The target is a bacterial thiol:disulfide interchange protein DsbD N-terminal domain-containing protein.

Target sequence: MKLLTFLFLILSADAQTAASPQGYVTIGTVQAVTLKQGQSADAVIPASVLKGHHIQANPATLPNLIATELTVEPLEGLVVGKMTYPKSKPWKLKTASKVIQTYEGNVVLKVNLASNNLKPGNYQLKGSLRYQACDEKNCFFPTSAPVVIPITVVK

Starting binder sequence: MSKKKYYMAQLKKDKNGEFKIVKEQEIPESDAKRSKDSILPASKDYTFDIEEDDDSITLSAKDKNGKTNSVTVPGAKLVFPQFLFVIYEKE

Modelled complex:
């Protein structure tokens, strides 16, 4: 009994992909996207960057910076189109020689979605937002925030 | 055939001026291959060096036998002098 309870708690903690011990971005509520046959629509993904932190823009200013990137898992019959990243802001560490483009505060990402023979119904499109955060003193390892995009496909 | 593992590593210069891995995170192969031009074949026990030119960074790793692997990343700059990220492979 104790061992099974311990394993269940460990598995439950490991199954939680929504929170990272070093998470600096919170994904807000993603409204359901309605897809009609022959139409496309944008999913709107709100994200909040932790106060005092910045994440790298996409495209990143320098090749050795890890750009913020939204990806989604494949779903047969779903077409993933253009990714739209927010407008970046210039930011510079006090001791750095280079201004870099970042996101901070509340931002919105968009991804265009369309159906190619996706049957009518409700779907949960899984994805992730990969990002590299920095504060005034340090940059952290890139990490990911899980994203779920509800999709309602109608005839 | 052995499965390769990929790591993103934080390098920090120690008091002797040598770069050492102070933290590392295993990353999926798909993430490593997005940055294929900065993959450095190395292990944790290699000696690392970093050279910054006007318009590139060269990362190198030397094993205990003196064999050196290197990669040059065009356009890269040291913007965080206490942190360098390198994507390296083990095995």
């Amino acid at each position: 009994m104790k061992l099974l309870t311990f394993l269940f708690l460990i598995l439950s903690a490991d199954a939680q992909t929504a929170a990272s011990p070093q998470g600096y971005v919170t994904i807000g509520t993603v409204q359901a996207v309605t897809l009609k046959q022959g139409q496309s629509a944008d999913a709107v993904i709100p994200a909040s960057v932790l106060k005092g932190h910045h994440i790298q823009a996409n495209p990143a200013t320098l090749p050795n910076l890890i750009a913020t990137e939204l990806t989604v898992e494949p779903l047969e019959g779903l077409v993933v189109g253009k990714m739209t990243y927010p407008k970046s802001k210039p930011w510079k560490l006090k001791t750095a020689s280079k201004v870099i483009q970042t996101y901070e505060g509340n931002v919105v990402l968009k991804v265009n979605l369309a159906s190619n023979n996706l049957k009518p119904g409700n779907y949960q499109l899984k994805g992730s937002l990969r990002y590299q955060a920095c504060d005034e003193k340090n940059c952290f390892f890139p990490t990911s925030a899980p994203v779920v995009i509800p999709i309602t496909v109608v005839k | 055939m052995s499965k390769k593992k990929y790591y993103m590593a934080q390098l920090k210069k120690d008091k002797n001026g040598e770069f050492k891995i102070v933290k590392e995170q295993e990353i999926p192969e798909s993430d490593a291959k997005r940055s294929k031009d900065s993959i450095l074949p190395a292990s944790k026990d290699y000696t690392f060096d970093i050279e910054e030119d006007d318009d590139s960074i060269t990362l190198s790793a030397k094993d205990k036998n003196g064999k050196t692997n290197s990669v040059t990343v065009p356009g890269a700059k040291l913007v965080f002098p206490q942190f360098l990220f390198v994507i390296y492979e083990k095995e």

Every structure and every statement about binding here comes from computational prediction, not from measurement.

## Round 1: F80R

The first template is the starting binder. Its F80 sits in a loop and rests against the target's L65, L93, C134 and C139. What is the predicted impact of F80R on binding strength?

It decreases, and the starting binder remains the template. The variant cannot be placed on the target with confidence, so its contacts are unknown. A likely reason is that arginine brings a long, positively charged side chain to a patch of leucines and cysteines that offers little to offset the charge.

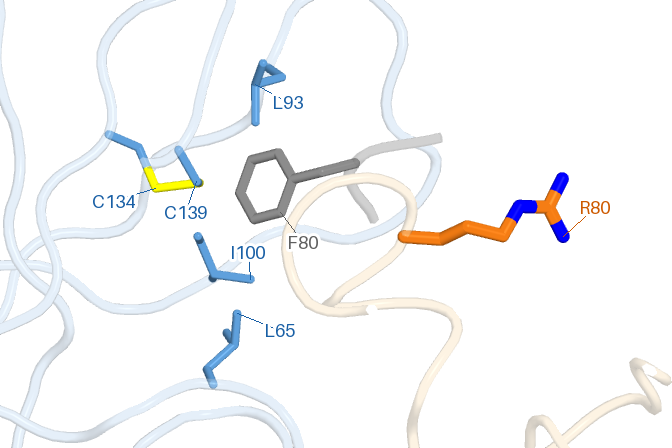
F80R laid onto the earlier design's pose near target L65, L93, I100, C134 and C139, with the old side chain gray, the new one orange and the target's residues blue. Only one of the repeated predictions is pictured each time, with dashes for its possible hydrogen bonds; the text follows the consensus of the predictions, so the two can differ.

## Round 2: M8F+F80L

The binder's M8, in the first strand, lies against target I66, F141 and P142, while F80 covers the patch around target L65 and L93. Is M8F+F80L predicted to bind better than the template, worse, or the same?

Worse, so neither mutation is kept. No reliable pose emerges. Both new residues are hydrophobic, which suggests that shape matters too: a rigid ring may not fit where flexible methionine does, or leucine may sit awkwardly in place of a flat ring. The pair does not reveal which is responsible.

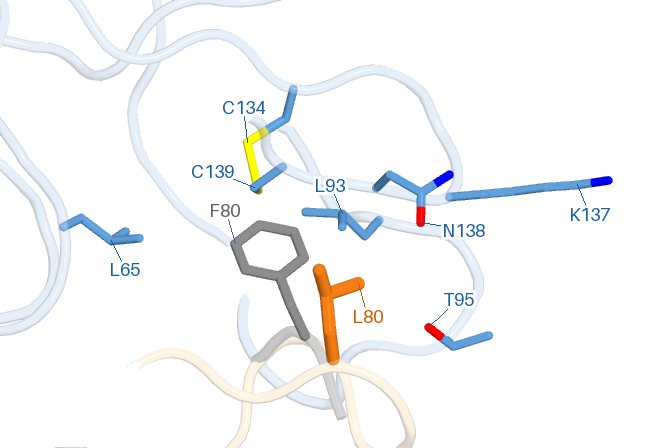
F80L shown with target L65, L93, T95, C134, K137, N138 and C139.

## Round 3: F80N

This mutation puts a small, uncharged amide in place of the binder ring that meets target L65, L93, C134 and C139. Is F80N a neutral change for predicted binding?

Yes, roughly neutral, and the template stays. N80 only grazes target L93, T95, A96 and K137. Elsewhere, binder A76 and K77 lose hold of target N64, and binder F83 leaves target N138. In exchange, binder P28 meets target R130 and binder S35 hydrogen-bonds to the backbone of target P63.

These gains may offset the losses. The ring at position 80 is apparently dispensable, so the result with arginine probably owes more to added charge or length than to lost hydrophobic contact.

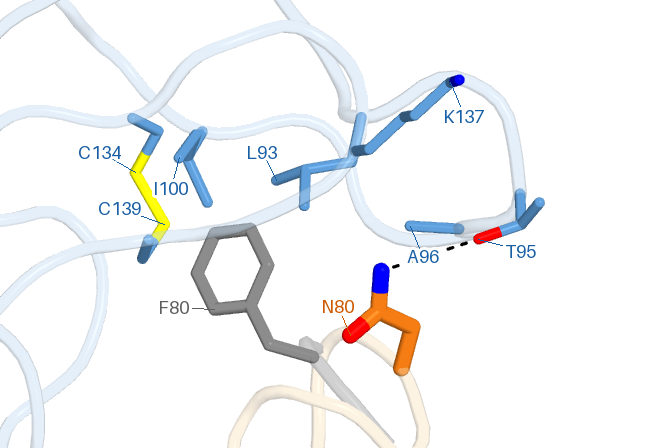
F80N shown with target L93, T95, A96, I100, C134, K137 and C139.

## Round 4: K23S+R34F

The binder's K23, in the second strand, leans on target F141. Its R34, in the first helix, forms a salt bridge with target E69. Does K23S+R34F strengthen predicted binding?

No, it stays about the same, and the pair is not carried forward. S23 still reaches target F141, F34 brushes target I66, and binder F80 gains contact with target W91. It seems that touching F141 does not take a long side chain, and that the salt bridge can be spared, at least in this combination.

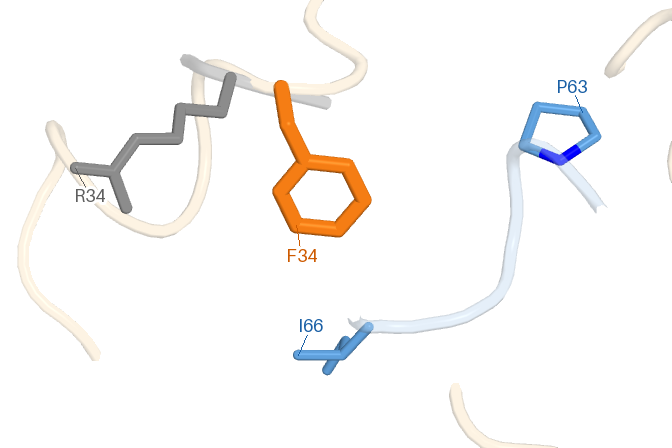
R34F, with the old binder laid onto the new pose, near target P63 and I66.

## Round 5: A9M

The binder's A9, in the first strand, makes only glancing contact with target F141. How does A9M affect predicted binding strength?

It is essentially unaffected, and the template keeps alanine. M9 touches F141 just as lightly. Extra hydrophobic bulk generally helps when it is buried against something, and this longer side chain appears to find no more of the target to cover.

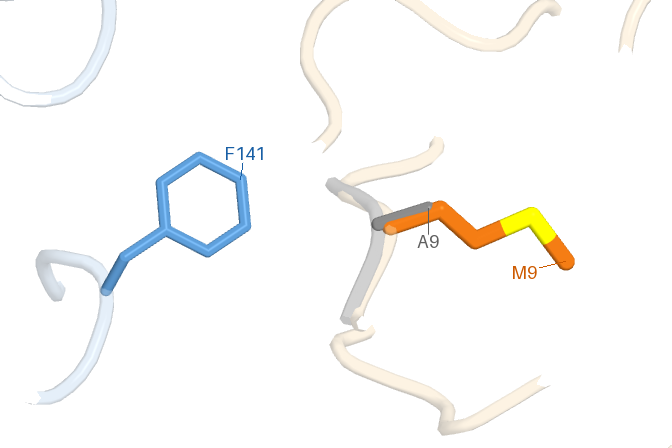
A9M, with the old binder laid onto the new pose, beside target F141.

## Round 6: I57H

The binder's I57 lies in the fourth strand and just skims target N64. Compared with the template, is I57H expected to bind better, worse, or the same?

Worse, and the mutation is dropped. The prediction settles on no dependable pose, and so faint an original contact does not explain the loss. Isoleucine suits strands and hydrophobic cores, so a polar histidine ring may disturb the binder's own structure.

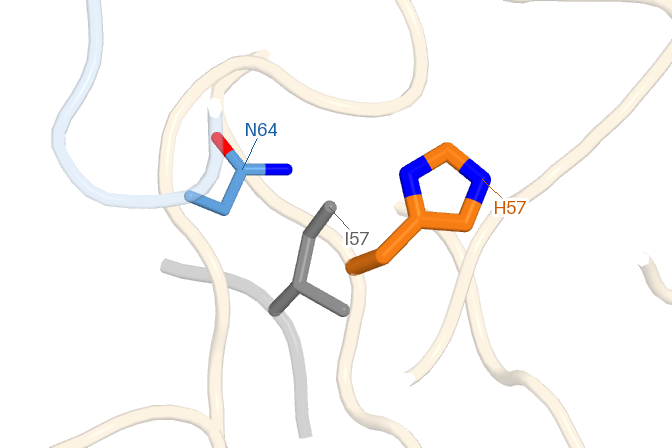
I57H beside target N64.

## Round 7: D31Q+P74I

The binder's D31, in the first helix, lies against target R130 and forms a salt bridge with it. Binder P74, in a loop, lightly touches target P63. Is D31Q+P74I neutral as far as predicted binding goes?

No, it is detrimental, and the template is unchanged. Where the variant would sit is uncertain. Glutamine lacks the negative charge that pairs with R130, and replacing proline frees a loop backbone that may need restraint. Either could account for the result.

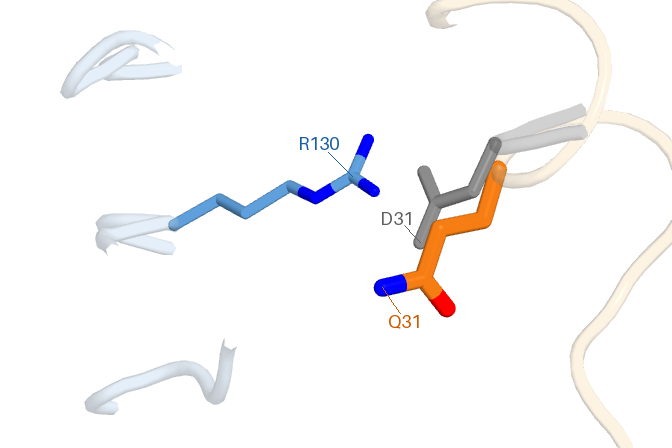
D31Q beside target R130.

## Round 8: I27P+V79P

Both positions are in binder loops. I27 grazes target R130, while V79 nestles against target L62 and K98. Is I27P+V79P predicted to strengthen binding?

No, it gets much weaker, so both mutations are discarded. The variant has no trustworthy placement on the target. Proline restricts the backbone and removes its hydrogen-bond donor, so either loop may be forced out of shape. Losing valine's fit against L62 and K98 could add to the cost.

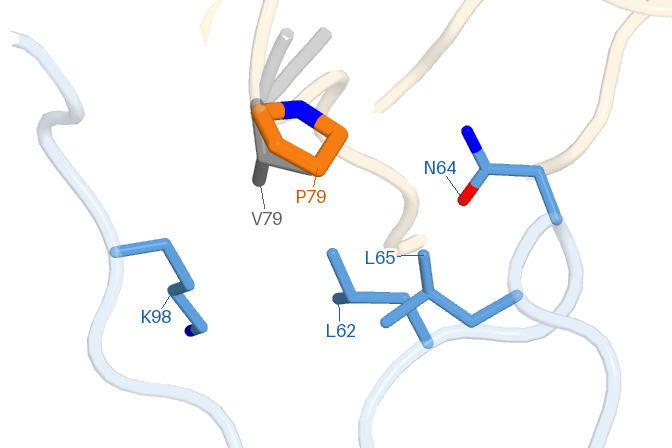
V79P laid onto the earlier design's pose near target L62, N64, L65 and K98.

## Round 9: A9P+R34N

Binder A9 is the strand residue at the fringe of target F141, and binder R34 is the helix residue paired with target E69. What does A9P+R34N do to predicted binding strength?

It decreases sharply, and the template stays. No convincing complex is modelled. Since R34F gave up the same salt bridge in round 4 without a net penalty, suspicion falls on proline interrupting the first strand's hydrogen bonding. Asparagine is also a poor helix former, though, and neither mutation is tested alone.

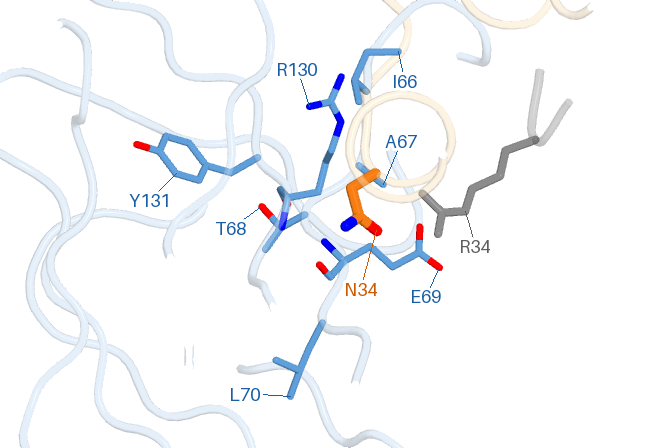
R34N laid onto the earlier design's pose near target I66, A67, T68, E69, L70, R130 and Y131.

## Round 10: K23A+L84I

Binder K23 rests on target F141, whereas binder L84, in the sixth strand, has no consistent contact with the target. Does K23A+L84I come out better, worse, or the same in predicted binding?

Far better, and this variant becomes the template. A23 keeps the contact with F141, I84 lightly touches target N64, and the binder shifts its pose. Binder P28 now meets target R130, binder D31 reaches target I66, and binder S35 hydrogen-bonds to the backbone of target P63. Binder A76 and K77 release target N64, and K77 also leaves target L62.

A compact alanine may sit more comfortably by F141, and the branched isoleucine may steady its strand. Neither can take the credit alone. Shortening position 23 to serine brought no gain in round 4, and some of the same contact changes appeared with the neutral F80N, so the contacts explain this large improvement only in part.

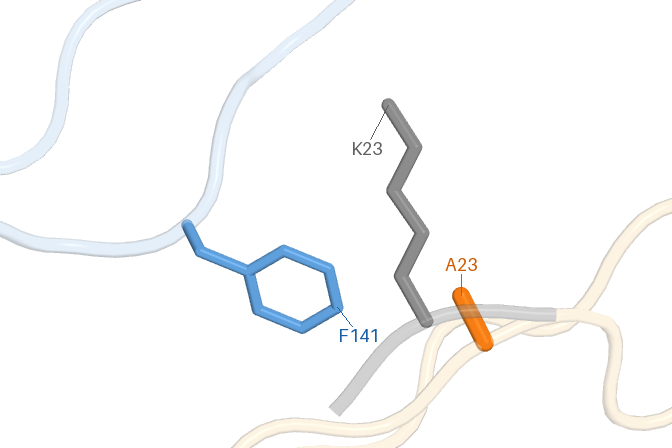
K23A beside target F141.

## Round 11: F85Y

In the new template, binder F85 in the sixth strand lies against target C139, F140 and F141 and makes a backbone hydrogen bond with target N64. Is F85Y, which adds a single hydroxyl, predicted to be neutral?

No, it is strongly detrimental, and phenylalanine stays. Y85 still touches C139 and F141 and forms a hydrogen bond to the C139 backbone. However, the N64 bond and the F140 contact disappear, and binder F80 loses target L62. Accommodating the hydroxyl probably nudges the strand out of place, costing more than the new bond returns.

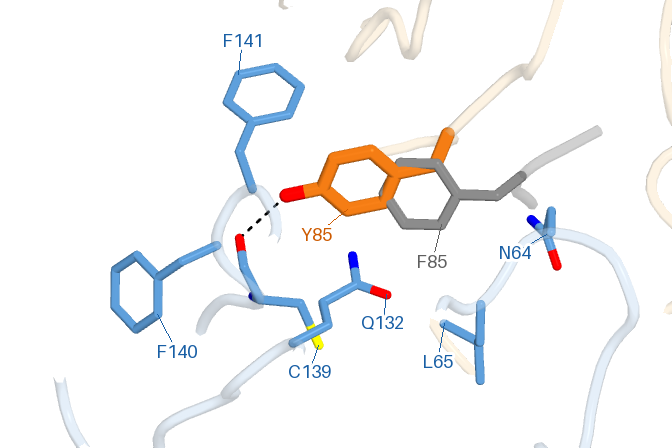
F85Y shown with target N64, L65, Q132, C139, F140 and F141.

## Round 12: L78E+P81V

Binder L78 forms backbone-to-backbone hydrogen bonds with target S97 and K98 and also lies against K98. In the same loop, binder P81 sits against target T95 and A96. Does L78E+P81V strengthen the modelled binding?

No, it becomes much weaker, and the pair is set aside. The prediction yields no credible pose. Glutamate might seem a natural partner for K98, but leucine may be valuable for covering the lysine's hydrocarbon stem and sheltering the backbone bonds. Losing proline could also loosen the loop that holds those bonds in register.

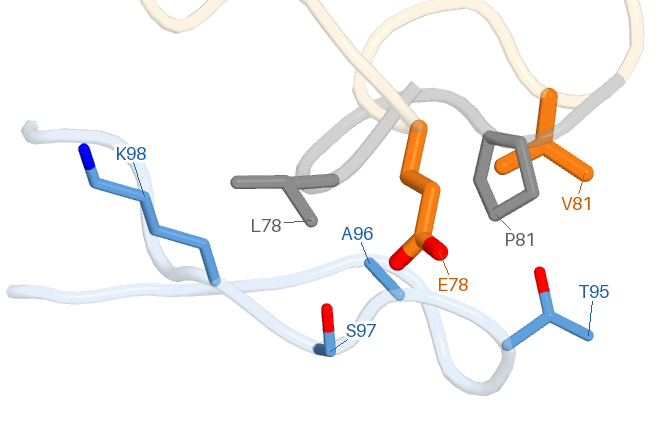
L78E+P81V laid onto the earlier design's pose near target T95, A96, S97 and K98.

## Round 13: A23Q+S38V

Binder A23 touches target F141. Binder S38, in a loop, rests against target P63 and hydrogen-bonds to its backbone. What impact is A23Q+S38V expected to have on binding strength?

It falls steeply, and the template is retained. Q23 still contacts F141, but V38 has no lasting contact with the target. The pose shifts and reverses the exchange seen in round 10: binder A76 and K77 regain their old partners, while the contacts gained then by binder P28, D31 and S35 vanish.

Valine has no hydroxyl to offer the P63 backbone, and a longer residue at position 23 may favor the earlier pose. Either or both could be at work.

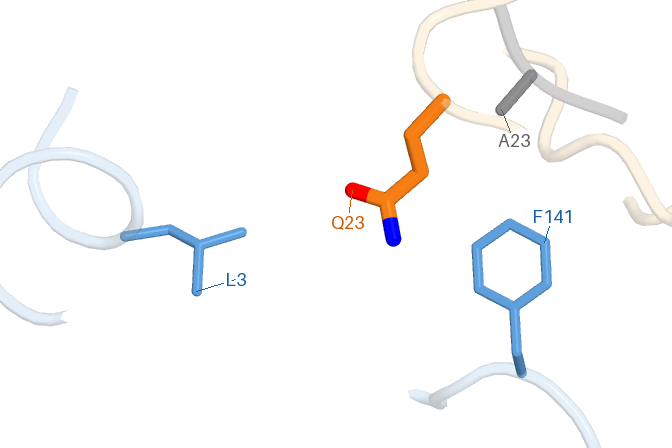
A23Q shown with target L3 and F141.

## Round 14: F85M

Here a flexible hydrophobic chain replaces the binder ring that spans target C139, F140 and F141, at the position whose backbone bonds to target N64. Is F85M better, worse, or the same for predicted binding?

Far worse, so F85 is kept. M85 touches only F141, and the N64 hydrogen bond is gone. Taken with F85Y, this suggests a site that needs a broad, flat, nonpolar side chain, which may in turn position the backbone against N64.

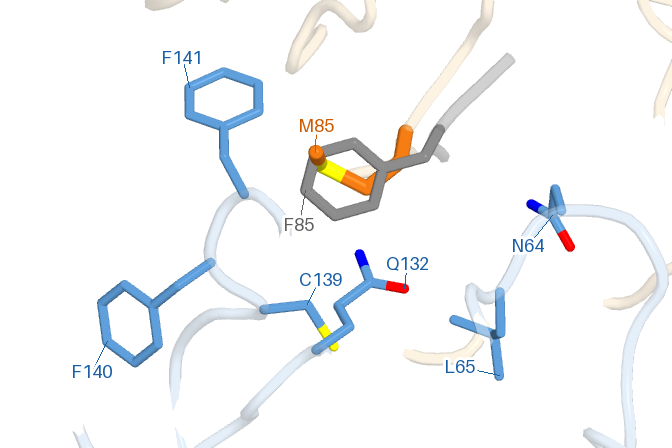
F85M shown with target N64, L65, Q132, C139, F140 and F141.

## Round 15: Q10K

The binder's Q10, in the first strand, has only marginal contact with target C139 and F141. Is Q10K a neutral change for predicted binding?

No, it is beneficial, and it joins the template. K10 lies against T17 in a target helix, which binder A23 now touches as well. Binder R34 gains a hydrogen bond to the backbone of target A67, and binder V73 meets target L62, although binder F85 gives up target F140. Lysine's long side chain probably extends the interface to T17. No salt bridge is modelled for it, so reach may matter more than charge.

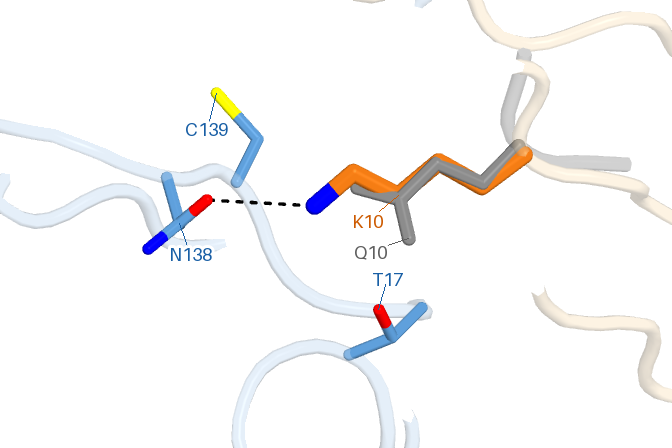
Q10K, with the old binder laid onto the new pose, near target T17, N138 and C139.

## What this target wants

The best design carries Q10K+K23A+L84I. It is predicted to bind far better than the starting binder, with a confidently modelled interface.

Final binder sequence: MSKKKYYMAKLKKDKNGEFKIVAEQEIPESDAKRSKDSILPASKDYTFDIEEDDDSITLSAKDKNGKTNSVTVPGAKLVFPQFIFVIYEKE

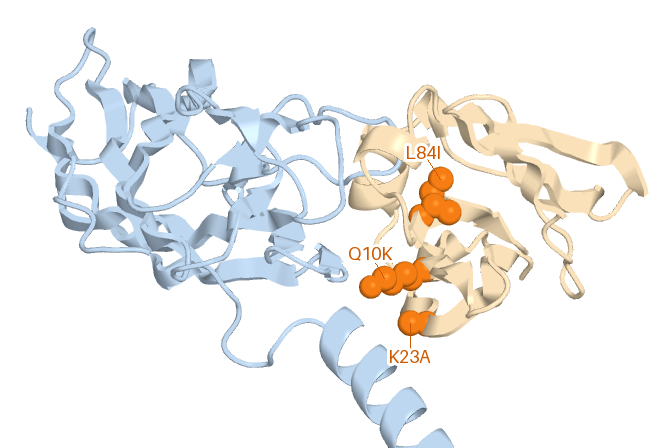
The whole final complex, with the target pale blue, the binder pale orange and the side chains that differ from the start as orange spheres.

The predictions favor nonpolar cover for target C139 and F141. Binder F85 is the clearest requirement, since neither tyrosine nor methionine can stand in for it. Binder M8, A23 and Q25 also gather around F141, and a long lysine at binder position 10 reaches target T17. A small alanine at 23 and an isoleucine at 84 are favored as a pair.

The binder loop from L78 to P81 forms another anchor, bonding to the backbone of target S97 and K98 and covering target L62, L93, T95 and A96. The predictions favor keeping its leucine, valine and proline. Position 80 tolerates asparagine in the starting binder, but not arginine.

Polar contacts complete the modelled interface. Binder S35 and S38 offer hydroxyls to the backbone of target P63, and binder D31 pairs with target R130, though none of these is tested alone. Binder R34 pairs with target E69 but appears replaceable in at least one combination.

The predictions argue against histidine at binder position 57 and, less certainly because they come from paired mutations, against new prolines in the first strand or the contact loops. Above all, they favor preserving the flat ring at position 85 and the backbone hydrogen bonds that hold the binder against the target.